The target was a transcription regulator from Halobacteriales.

Target sequence: MSEERDPDVVFEALCSNHAREILVAAEDEPRSARSLAERCGTSLPTVYRRVNALVEQDLLEEVVRVADDGNHYTLYVSNLETIRLDVERTGFSATVRLKRDIVDRFGAFWRDLGDRPEEVGRTR

Starting antibody Fv, with heavy (HC) and light (LC) chains each numbered sequentially: VH: EVQLVESGGGLVQPGGSLRLSCAASGFTFSDYAMNWVRQAPGKGLEWVGQIRSKAYGGTTHYAESVKGRFTISRDDSKNSLYLQMNSLKTEDTAVYYCARELEYNAGALDYWGQGTTVTVSS VL: DIVMTQTPLSLSVTPGQPASISCKSSQSDEDDWFHHLINWVLQKPGQSPQRLIYEASNRFSGVPDRFSGSGSGTDFTLKISRVEAEDVGVYYCMQGLSPLTFGQGTKLEIK

Computed backbone of the complex, before any changes:
Amino acid sequence: MSEERDPDVVFEALCSNHAREILVAAEDEPRSARSLAERCGTSLPTVYRRVNALVEQDLLEEVVRVADDGNHYTLYVSNLETIRLDVERTGFSATVRLKRDIVDRFGAFWRDLGDRPEEVGRTR
Amino acid sequence: EVQLVESGGGLVQPGGSLRLSCAASGFTFSDYAMNWVRQAPGKGLEWVGQIRSKAYGGTTHYAESVKGRFTISRDDSKNSLYLQMNSLKTEDTAVYYCARELEYNAGALDYWGQGTTVTVSS
Amino acid sequence: DIVMTQTPLSLSVTPGQPASISCKSSQSDEDDWFHHLINWVLQKPGQSPQRLIYEASNRFSGVPDRFSGSGSGTDFTLKISRVEAEDVGVYYCMQGLSPLTFGQGTKLEIK
């Protein structure tokens, strides 16, 4: 599904190499901020700043895992499929296509965590 | 079910050495970062250092007050964490705790041992 | 090193009354990321520290719901809605970036 976005907000969210690396690193499975920091070779503060911005723009999605001890952990998964940028007479326009149905995309991952997630992958 | 048991504390003279151990059980020890935290008599908590899991390179980090004198290590086959303390000073006198760091939340120390007492005195 | 400053350092409360403990950080936080790294622990008399709150506001499993954490930016708060006798001890806030640092502690006593 494609949605029009403010191009300046999209540019700001993606301006750092680490923001783009996070989107790639979280494409194949949900990952914690600690895992993202390791895979991207950056610090936790940098990861949290980038993931907060990416989640605000729906480019990254928060997924809650319930561990065996009953505590809830936040994992991040890429929600971005395509960004289209057009140059127009009034400036840039940006269109974003988002992925859907996280449960369908990561079914094997959810089986390793027990029963299928009820609502997590479909909140968008 | 998670248990951490420190041992190896005792009385030692300034300039001496001591090795602390922490025996872990009830969880997959190799998956967790582990920390040492100390508490001087009548004082608050002070972080000593950490060792990350193998998945995160097994790296160690230390408080400036102990850097170069203390060495943290782990033996995942024995579910054990160690603190080698060299060149001990009277200000190192404290109860030393081992603490497990939550796998997904950096710096969240969720289980603590009972502590072992180190006294550095002439 | 990031300094965590707690107030008050001592608190005496009648059972059933609320309590509130403040924790302020020297770490600037314009992008509101620091709360991800804020935790609270309780040390009861004669015991080792025990877990209470992670990520500023999440109770660990088994922590009574009368405990709540909140805050963002540089300012964080732990509240106890109705203090009970078992809540006595020293409460520490802490931050999870290396080097980990603790607040000075707040001693909670019962009147």

All structures and binding effects described here were predicted by computation, not measured.

## Mutant 1: LC D32->Y

For LC D32->Y, predicted binding deteriorated sharply relative to the baseline, the best design so far (here the starting antibody). The aspartate had hydrogen-bonded through its backbone to target N52, whereas the mutant had no reliable binding geometry. Tyrosine retains those backbone atoms, so its bulk may have disturbed the loop presenting them.

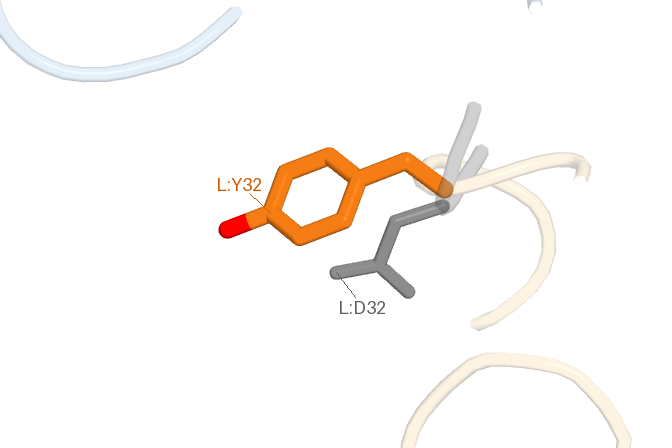
LC D32->Y, with the old binder overlaid on the new pose, the old side chain gray and the new orange; target residues, otherwise blue, were too distant to draw. Only one of the repeated predictions is pictured each time, with dashes for its possible hydrogen bonds; only those that persist from model to model count as bonds in the text.

## Mutant 2: LC W33->E/Y54->H

The LC W33->E/Y54->H change was predicted to hurt binding severely. LC W33 had rested against target helix residues P45, Y48 and R49, and LC Y54 had hydrogen-bonded to the backbone of target H72. No dependable complex emerged. Glutamate would be a poor replacement for a broad aromatic surface, though either substitution could have been responsible.

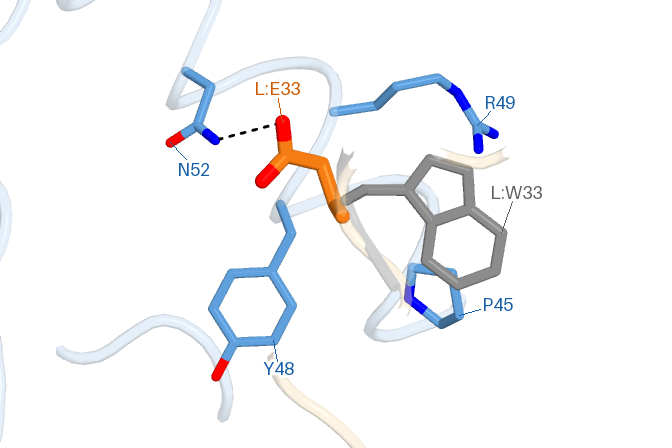
LC W33->E beside target P45, Y48, R49 and N52.

## Mutant 3: HC L102->D/E103->W

When HC L102->D/E103->W was introduced, modelled binding was essentially unchanged, and the baseline was kept. HC D102 lost leucine's backbone hydrogen bond to target R34, but still packed against target Y73 and now hydrogen-bonded to it. HC W103 preserved glutamate's backbone bond to R34, an interaction that needs no particular side chain. Gains and losses may have cancelled.

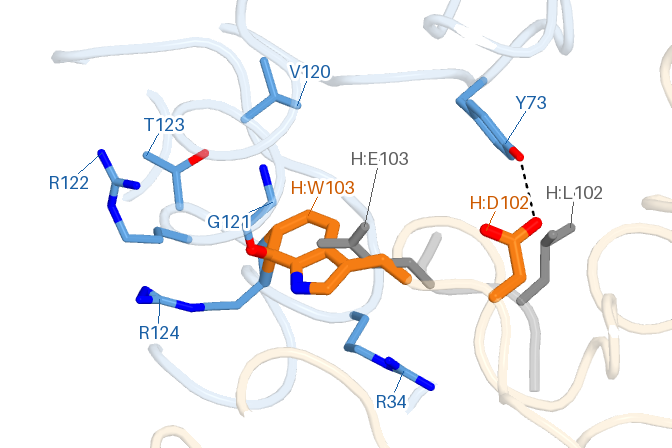
HC L102->D/E103->W with target R34, Y73 and V120 to R124.

## Mutant 4: LC Y54->N/L97->Y

LC Y54->N/L97->Y, when placed in the baseline, shifted predicted binding unfavorably. The shorter asparagine may have failed to reach the backbone of target H72, or tyrosine may have crowded target P45, where LC L97 had packed. The modelled complex was too uncertain to decide.

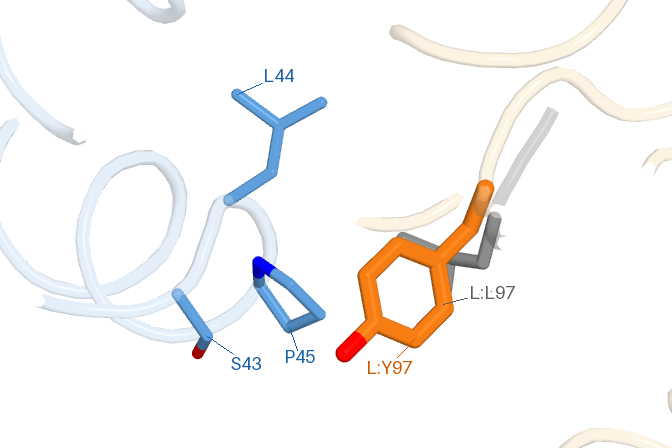
LC L97->Y near target S43, L44 and P45.

## Mutant 5: HC R52->A/N105->D

For HC R52->A/N105->D, computed binding deteriorated greatly. HC R52 had held a positive charge close to target R34, while HC N105 had only grazed target R34 and Y73. Removing the repulsion might have helped, so the cost perhaps came from alanine's small size or the added aspartate. The new contacts could not be assigned reliably.

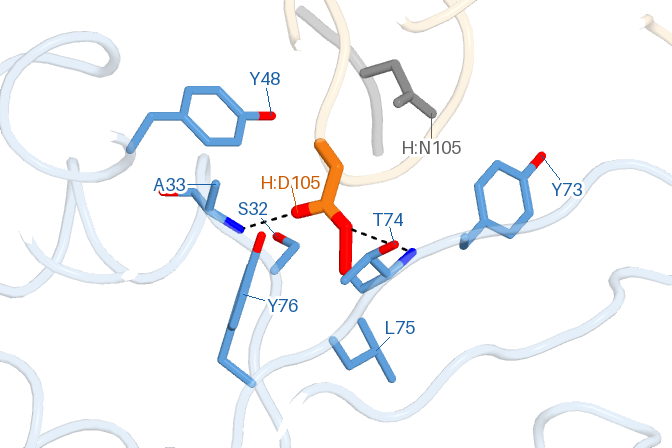
HC N105->D with target S32, A33, Y48 and Y73 to Y76.

## Mutant 6: LC R59->S

The LC R59->S change was neutral for predicted binding and was not retained. Both arginine and serine merely brushed target N71, suggesting that this framework side chain contributed little.

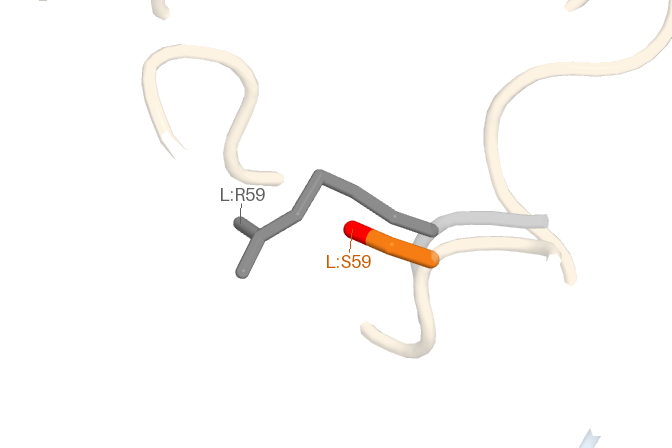
LC R59->S, with no target residue near enough to draw.

## Mutant 7: HC E101->G/Y104->W

When HC E101->G/Y104->W was introduced, predicted binding was greatly weakened. In CDR-H3, E101 had formed a salt bridge with target R34, and Y104 had packed against target S32, R65, Y73 and L75, also hydrogen-bonding to R65. The mutant's placement was uncertain. Glycine cannot make that salt bridge and tryptophan lacks tyrosine's hydroxyl, so both substitutions may have contributed.

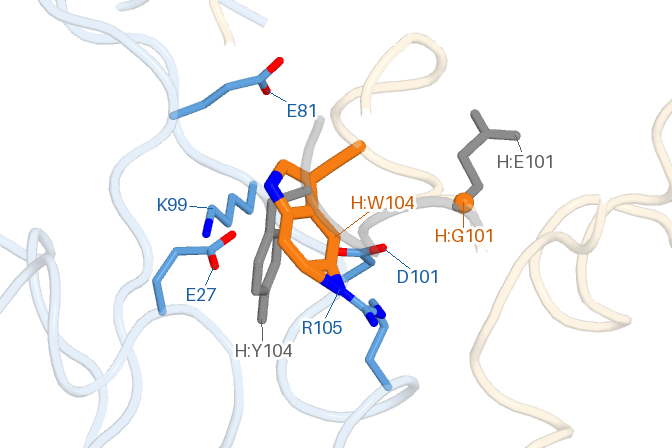
HC E101->G/Y104->W, with the old binder overlaid on the new pose, near target E27, E81, K99, D101 and R105.

## Mutant 8: LC D31->E/D32->S

Placed in the baseline, LC D31->E/D32->S shifted modelled binding strongly for the worse. The CDR-L1 aspartates had respectively packed against target R49 and made a backbone hydrogen bond to target N52. No trustworthy arrangement replaced these contacts. Glutamate preserved the charge at LC position 31, so its extra length or the loss of LC D32 may have mattered.

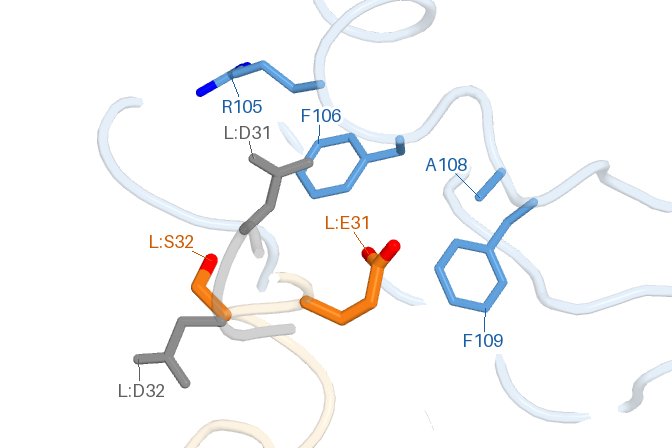
LC D31->E/D32->S, with the old binder overlaid on the new pose, near target R105, F106, A108 and F109.

## Mutant 9: HC E101->V/G107->W

For HC E101->V/G107->W, predicted binding deteriorated. Valine removed the charge that had paired with target R34, and tryptophan added bulk where glycine had just reached the same arginine. Either could have been costly, but the complex was too poorly defined to tell.

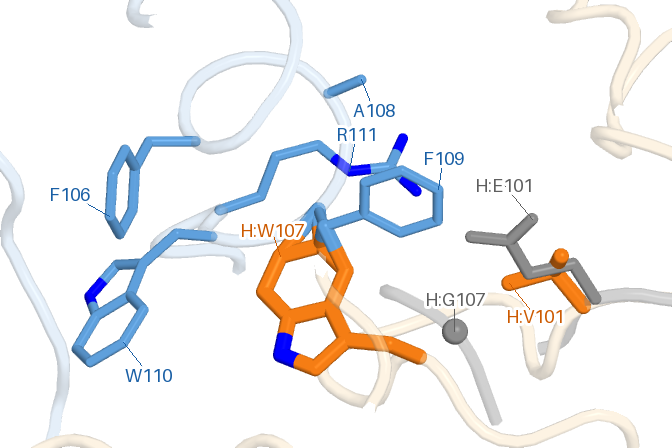
HC E101->V/G107->W, with the old binder overlaid on the new pose, near target F106 and A108 to R111.

## Mutant 10: HC A106->Y/LC F60->L

The HC A106->Y/LC F60->L change hurt computed binding badly. HC A106 had lightly touched target R34 and L44, as LC F60 had target N71, and the mutant gave no reliable geometry. Such faint contacts did not explain the loss, although tyrosine may have lacked room.

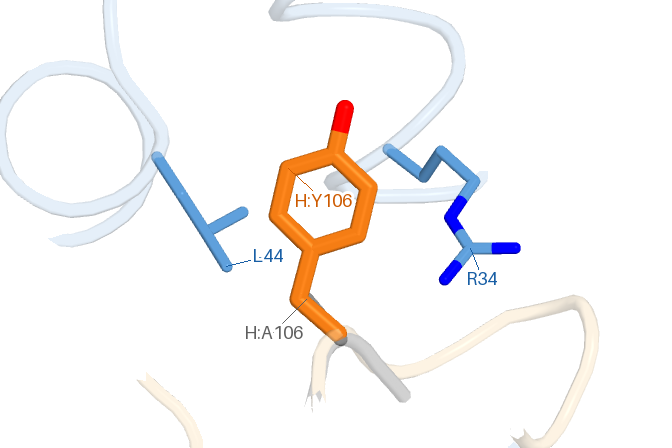
HC A106->Y beside target R34 and L44.

## Mutant 11: LC H36->R/S98->T

When LC H36->R/S98->T was introduced, predicted binding improved. Framework residue LC H36 had packed against target Y48 and hydrogen-bonded to target N52. Arginine kept the packing and traded that bond for a salt bridge with target E62 and a hydrogen bond to target Y76, both on strands. Elsewhere, LC D31 gained a backbone bond to target N52 and LC Y54 settled against target N71 and H72, while HC L102 and Y104 lost packing on target Y73 and R65, respectively.

Neither residue at LC position 98 made steady contact, so arginine's reach and charge offered a plausible explanation, though it was not tested alone. Both substitutions entered the baseline.

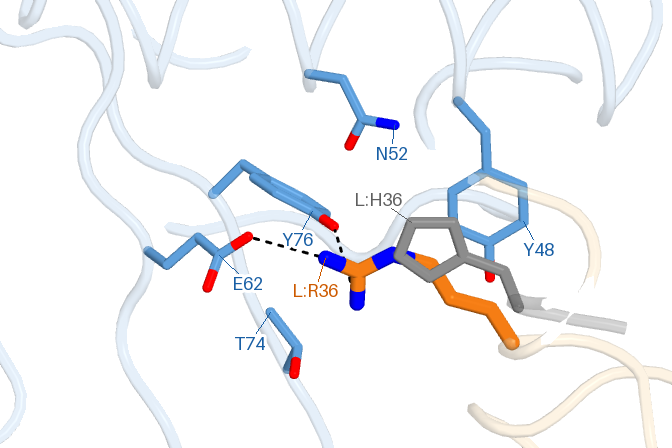
LC H36->R among target Y48, N52, E62, T74 and Y76.

## Mutant 12: HC Y104->H/LC N58->Y

HC Y104->H/LC N58->Y, when placed in this baseline, shifted predicted binding favorably. The smaller histidine stayed against target Y73 but gave up target S32 and L75. LC Y58 laid its ring against target H72, where asparagine had made no lasting contact. HC N105 gained a hydrogen bond to the backbone of target H72, while LC R36 lost its bond to target Y76. Closer engagement of the H72 strand may have outweighed the losses, and the pair was carried forward together.

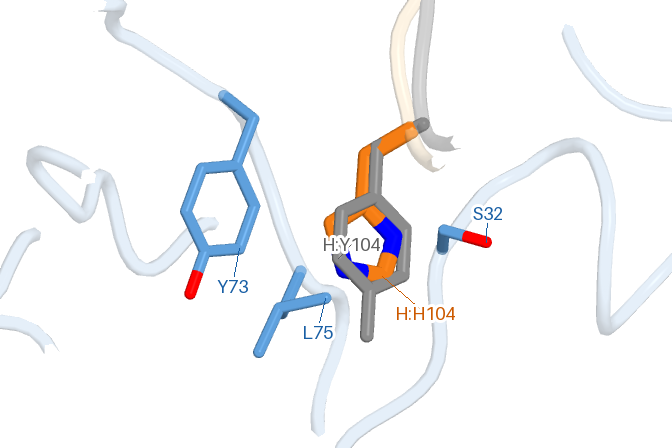
HC Y104->H with target S32, Y73 and L75.

## Mutant 13: HC H104->W/LC D32->T

For HC H104->W/LC D32->T, modelled binding deteriorated steeply. HC H104 had leaned on target Y73, and LC D32 by then only skimmed target N52. The mutant could not be positioned with confidence. The result echoed earlier losses involving tryptophan at HC position 104 or replacement of LC D32, without separating the two.

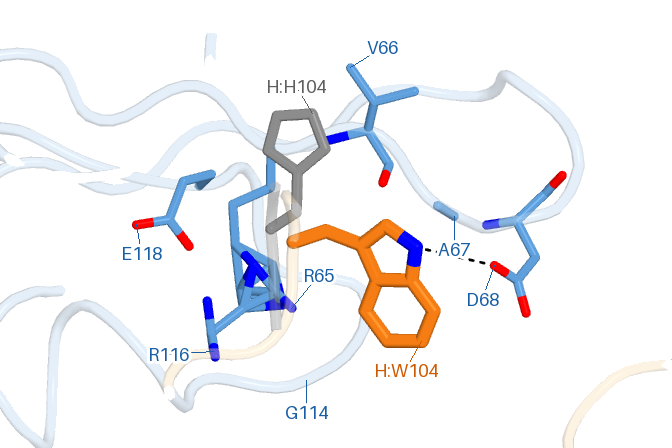
HC H104->W, with the old binder overlaid on the new pose, near target R65 to D68, G114, R116 and E118.

## Mutant 14: HC N105->E

The HC N105->E change was predicted to hurt binding greatly. Asparagine had hydrogen-bonded to the backbone of target H72, and the mutant's contacts were uncertain. Glutamate is longer, charged and lacks a side-chain hydrogen-bond donor, which probably suited this strand poorly.

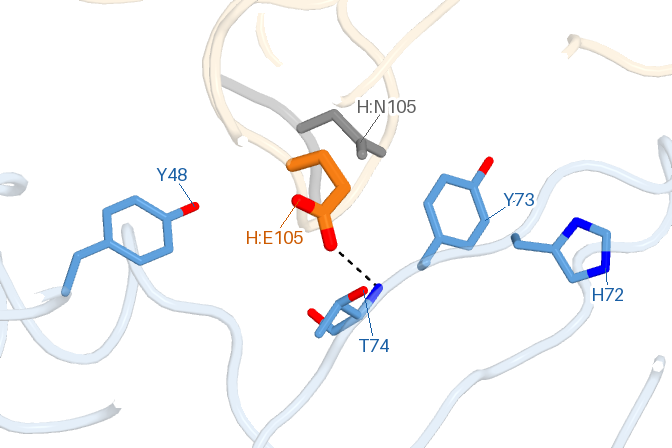
HC N105->E near target Y48, H72, Y73 and T74.

## Mutant 15: HC A106->Q

When HC A106->Q was introduced, computed binding was much weakened. Glutamine packed against target L44, which alanine had scarcely reached, and LC S61 gained a backbone bond to target N71. However, HC L102 lost its backbone bond to target R34. The larger side chain may have made its contact by displacing CDR-H3.

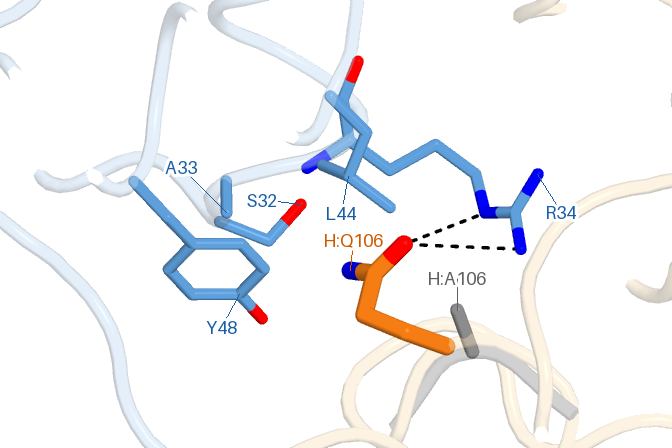
HC A106->Q with target S32, A33, R34, L44 and Y48.

## Mutant 16: HC G107->S/LC L97->A

Placed in the baseline, HC G107->S/LC L97->A caused a large unfavorable shift in predicted binding. Serine added only a glancing contact with target L44, while alanine kept target P45 but lost leucine's packing on L44. The antibody moved: HC R52 formed a salt bridge with target E38 and HC N105 met target Y73, but HC Y56 and L102 lost contacts with target R34. The new interactions apparently could not repay those losses.

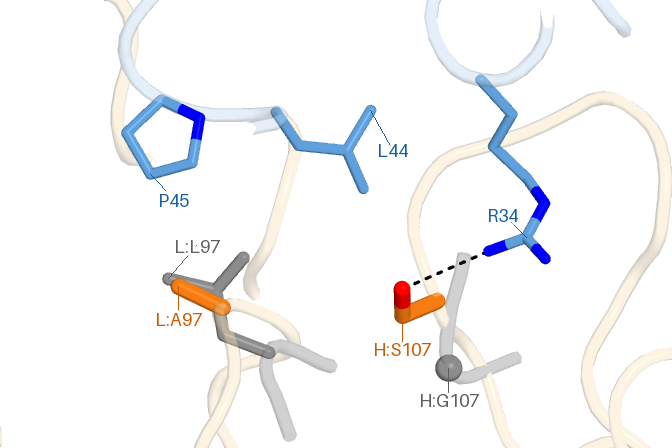
HC G107->S/LC L97->A beside target R34, L44 and P45.

## Mutant 17: HC R52->M

For HC R52->M, predicted binding improved relative to the baseline, and the substitution was kept. In CDR-H2, methionine packed against target R34, where arginine had brought like charges together. LC R36 also gained a hydrogen bond to target T74. Methionine probably relieved repulsion while supplying a long nonpolar surface, which the alanine of mutant 5 lacked.

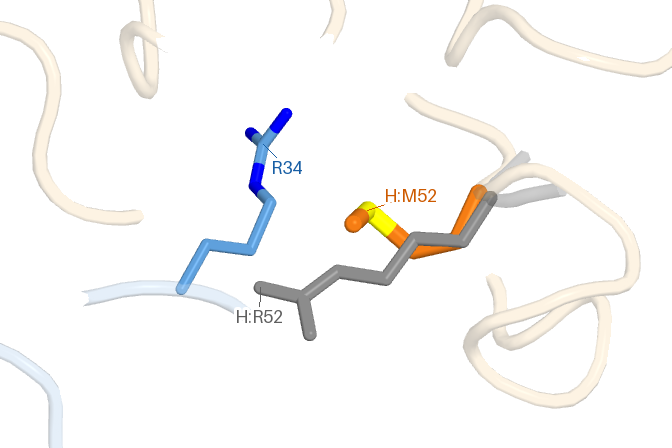
HC R52->M beside target R34.

## The resulting design

Mutant 17 was the best design overall, with far better predicted binding than the starting antibody and a confidently modelled interface. It carried HC R52->M/Y104->H and LC H36->R/N58->Y/S98->T.

Final sequence: VH: EVQLVESGGGLVQPGGSLRLSCAASGFTFSDYAMNWVRQAPGKGLEWVGQIMSKAYGGTTHYAESVKGRFTISRDDSKNSLYLQMNSLKTEDTAVYYCARELEHNAGALDYWGQGTTVTVSS VL: DIVMTQTPLSLSVTPGQPASISCKSSQSDEDDWFHRLINWVLQKPGQSPQRLIYEASYRFSGVPDRFSGSGSGTDFTLKISRVEAEDVGVYYCMQGLTPLTFGQGTKLEIK

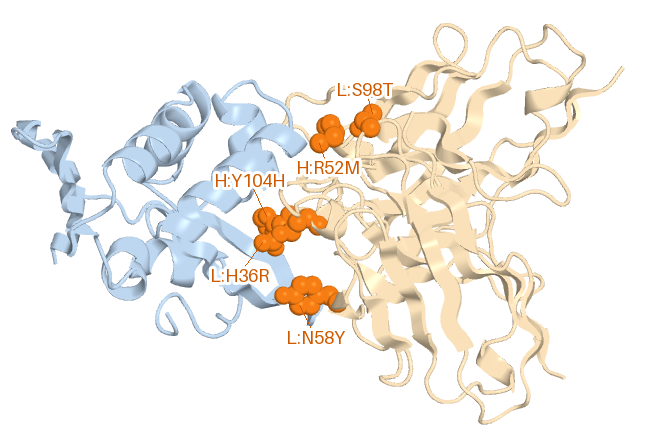
The final complex, with the target pale blue, the antibody pale orange and side chains differing from the start as orange spheres.

Around target R34, the predictions favored an acid at HC 101, a long neutral side chain at HC 52, the ring of HC Y56 and the backbone bond from HC L102. Along target L44, P45 and Y48, they favored hydrophobic packing from LC W33, L37 and L97, with a long cation at LC 36 reaching target E62. At target N71 to Y73, they favored rings at LC 54, LC 58 and HC 104, and an amide at HC 105. Several of these preferences rested on paired substitutions or on contacts alone.

The predictions argued against replacing LC D32, removing the acid at HC 101 or adding one at HC 105. They also disfavored enlarging HC A106 and, on evidence from pairs only, enlarging HC G107, resizing LC L97 or placing tryptophan at HC 104.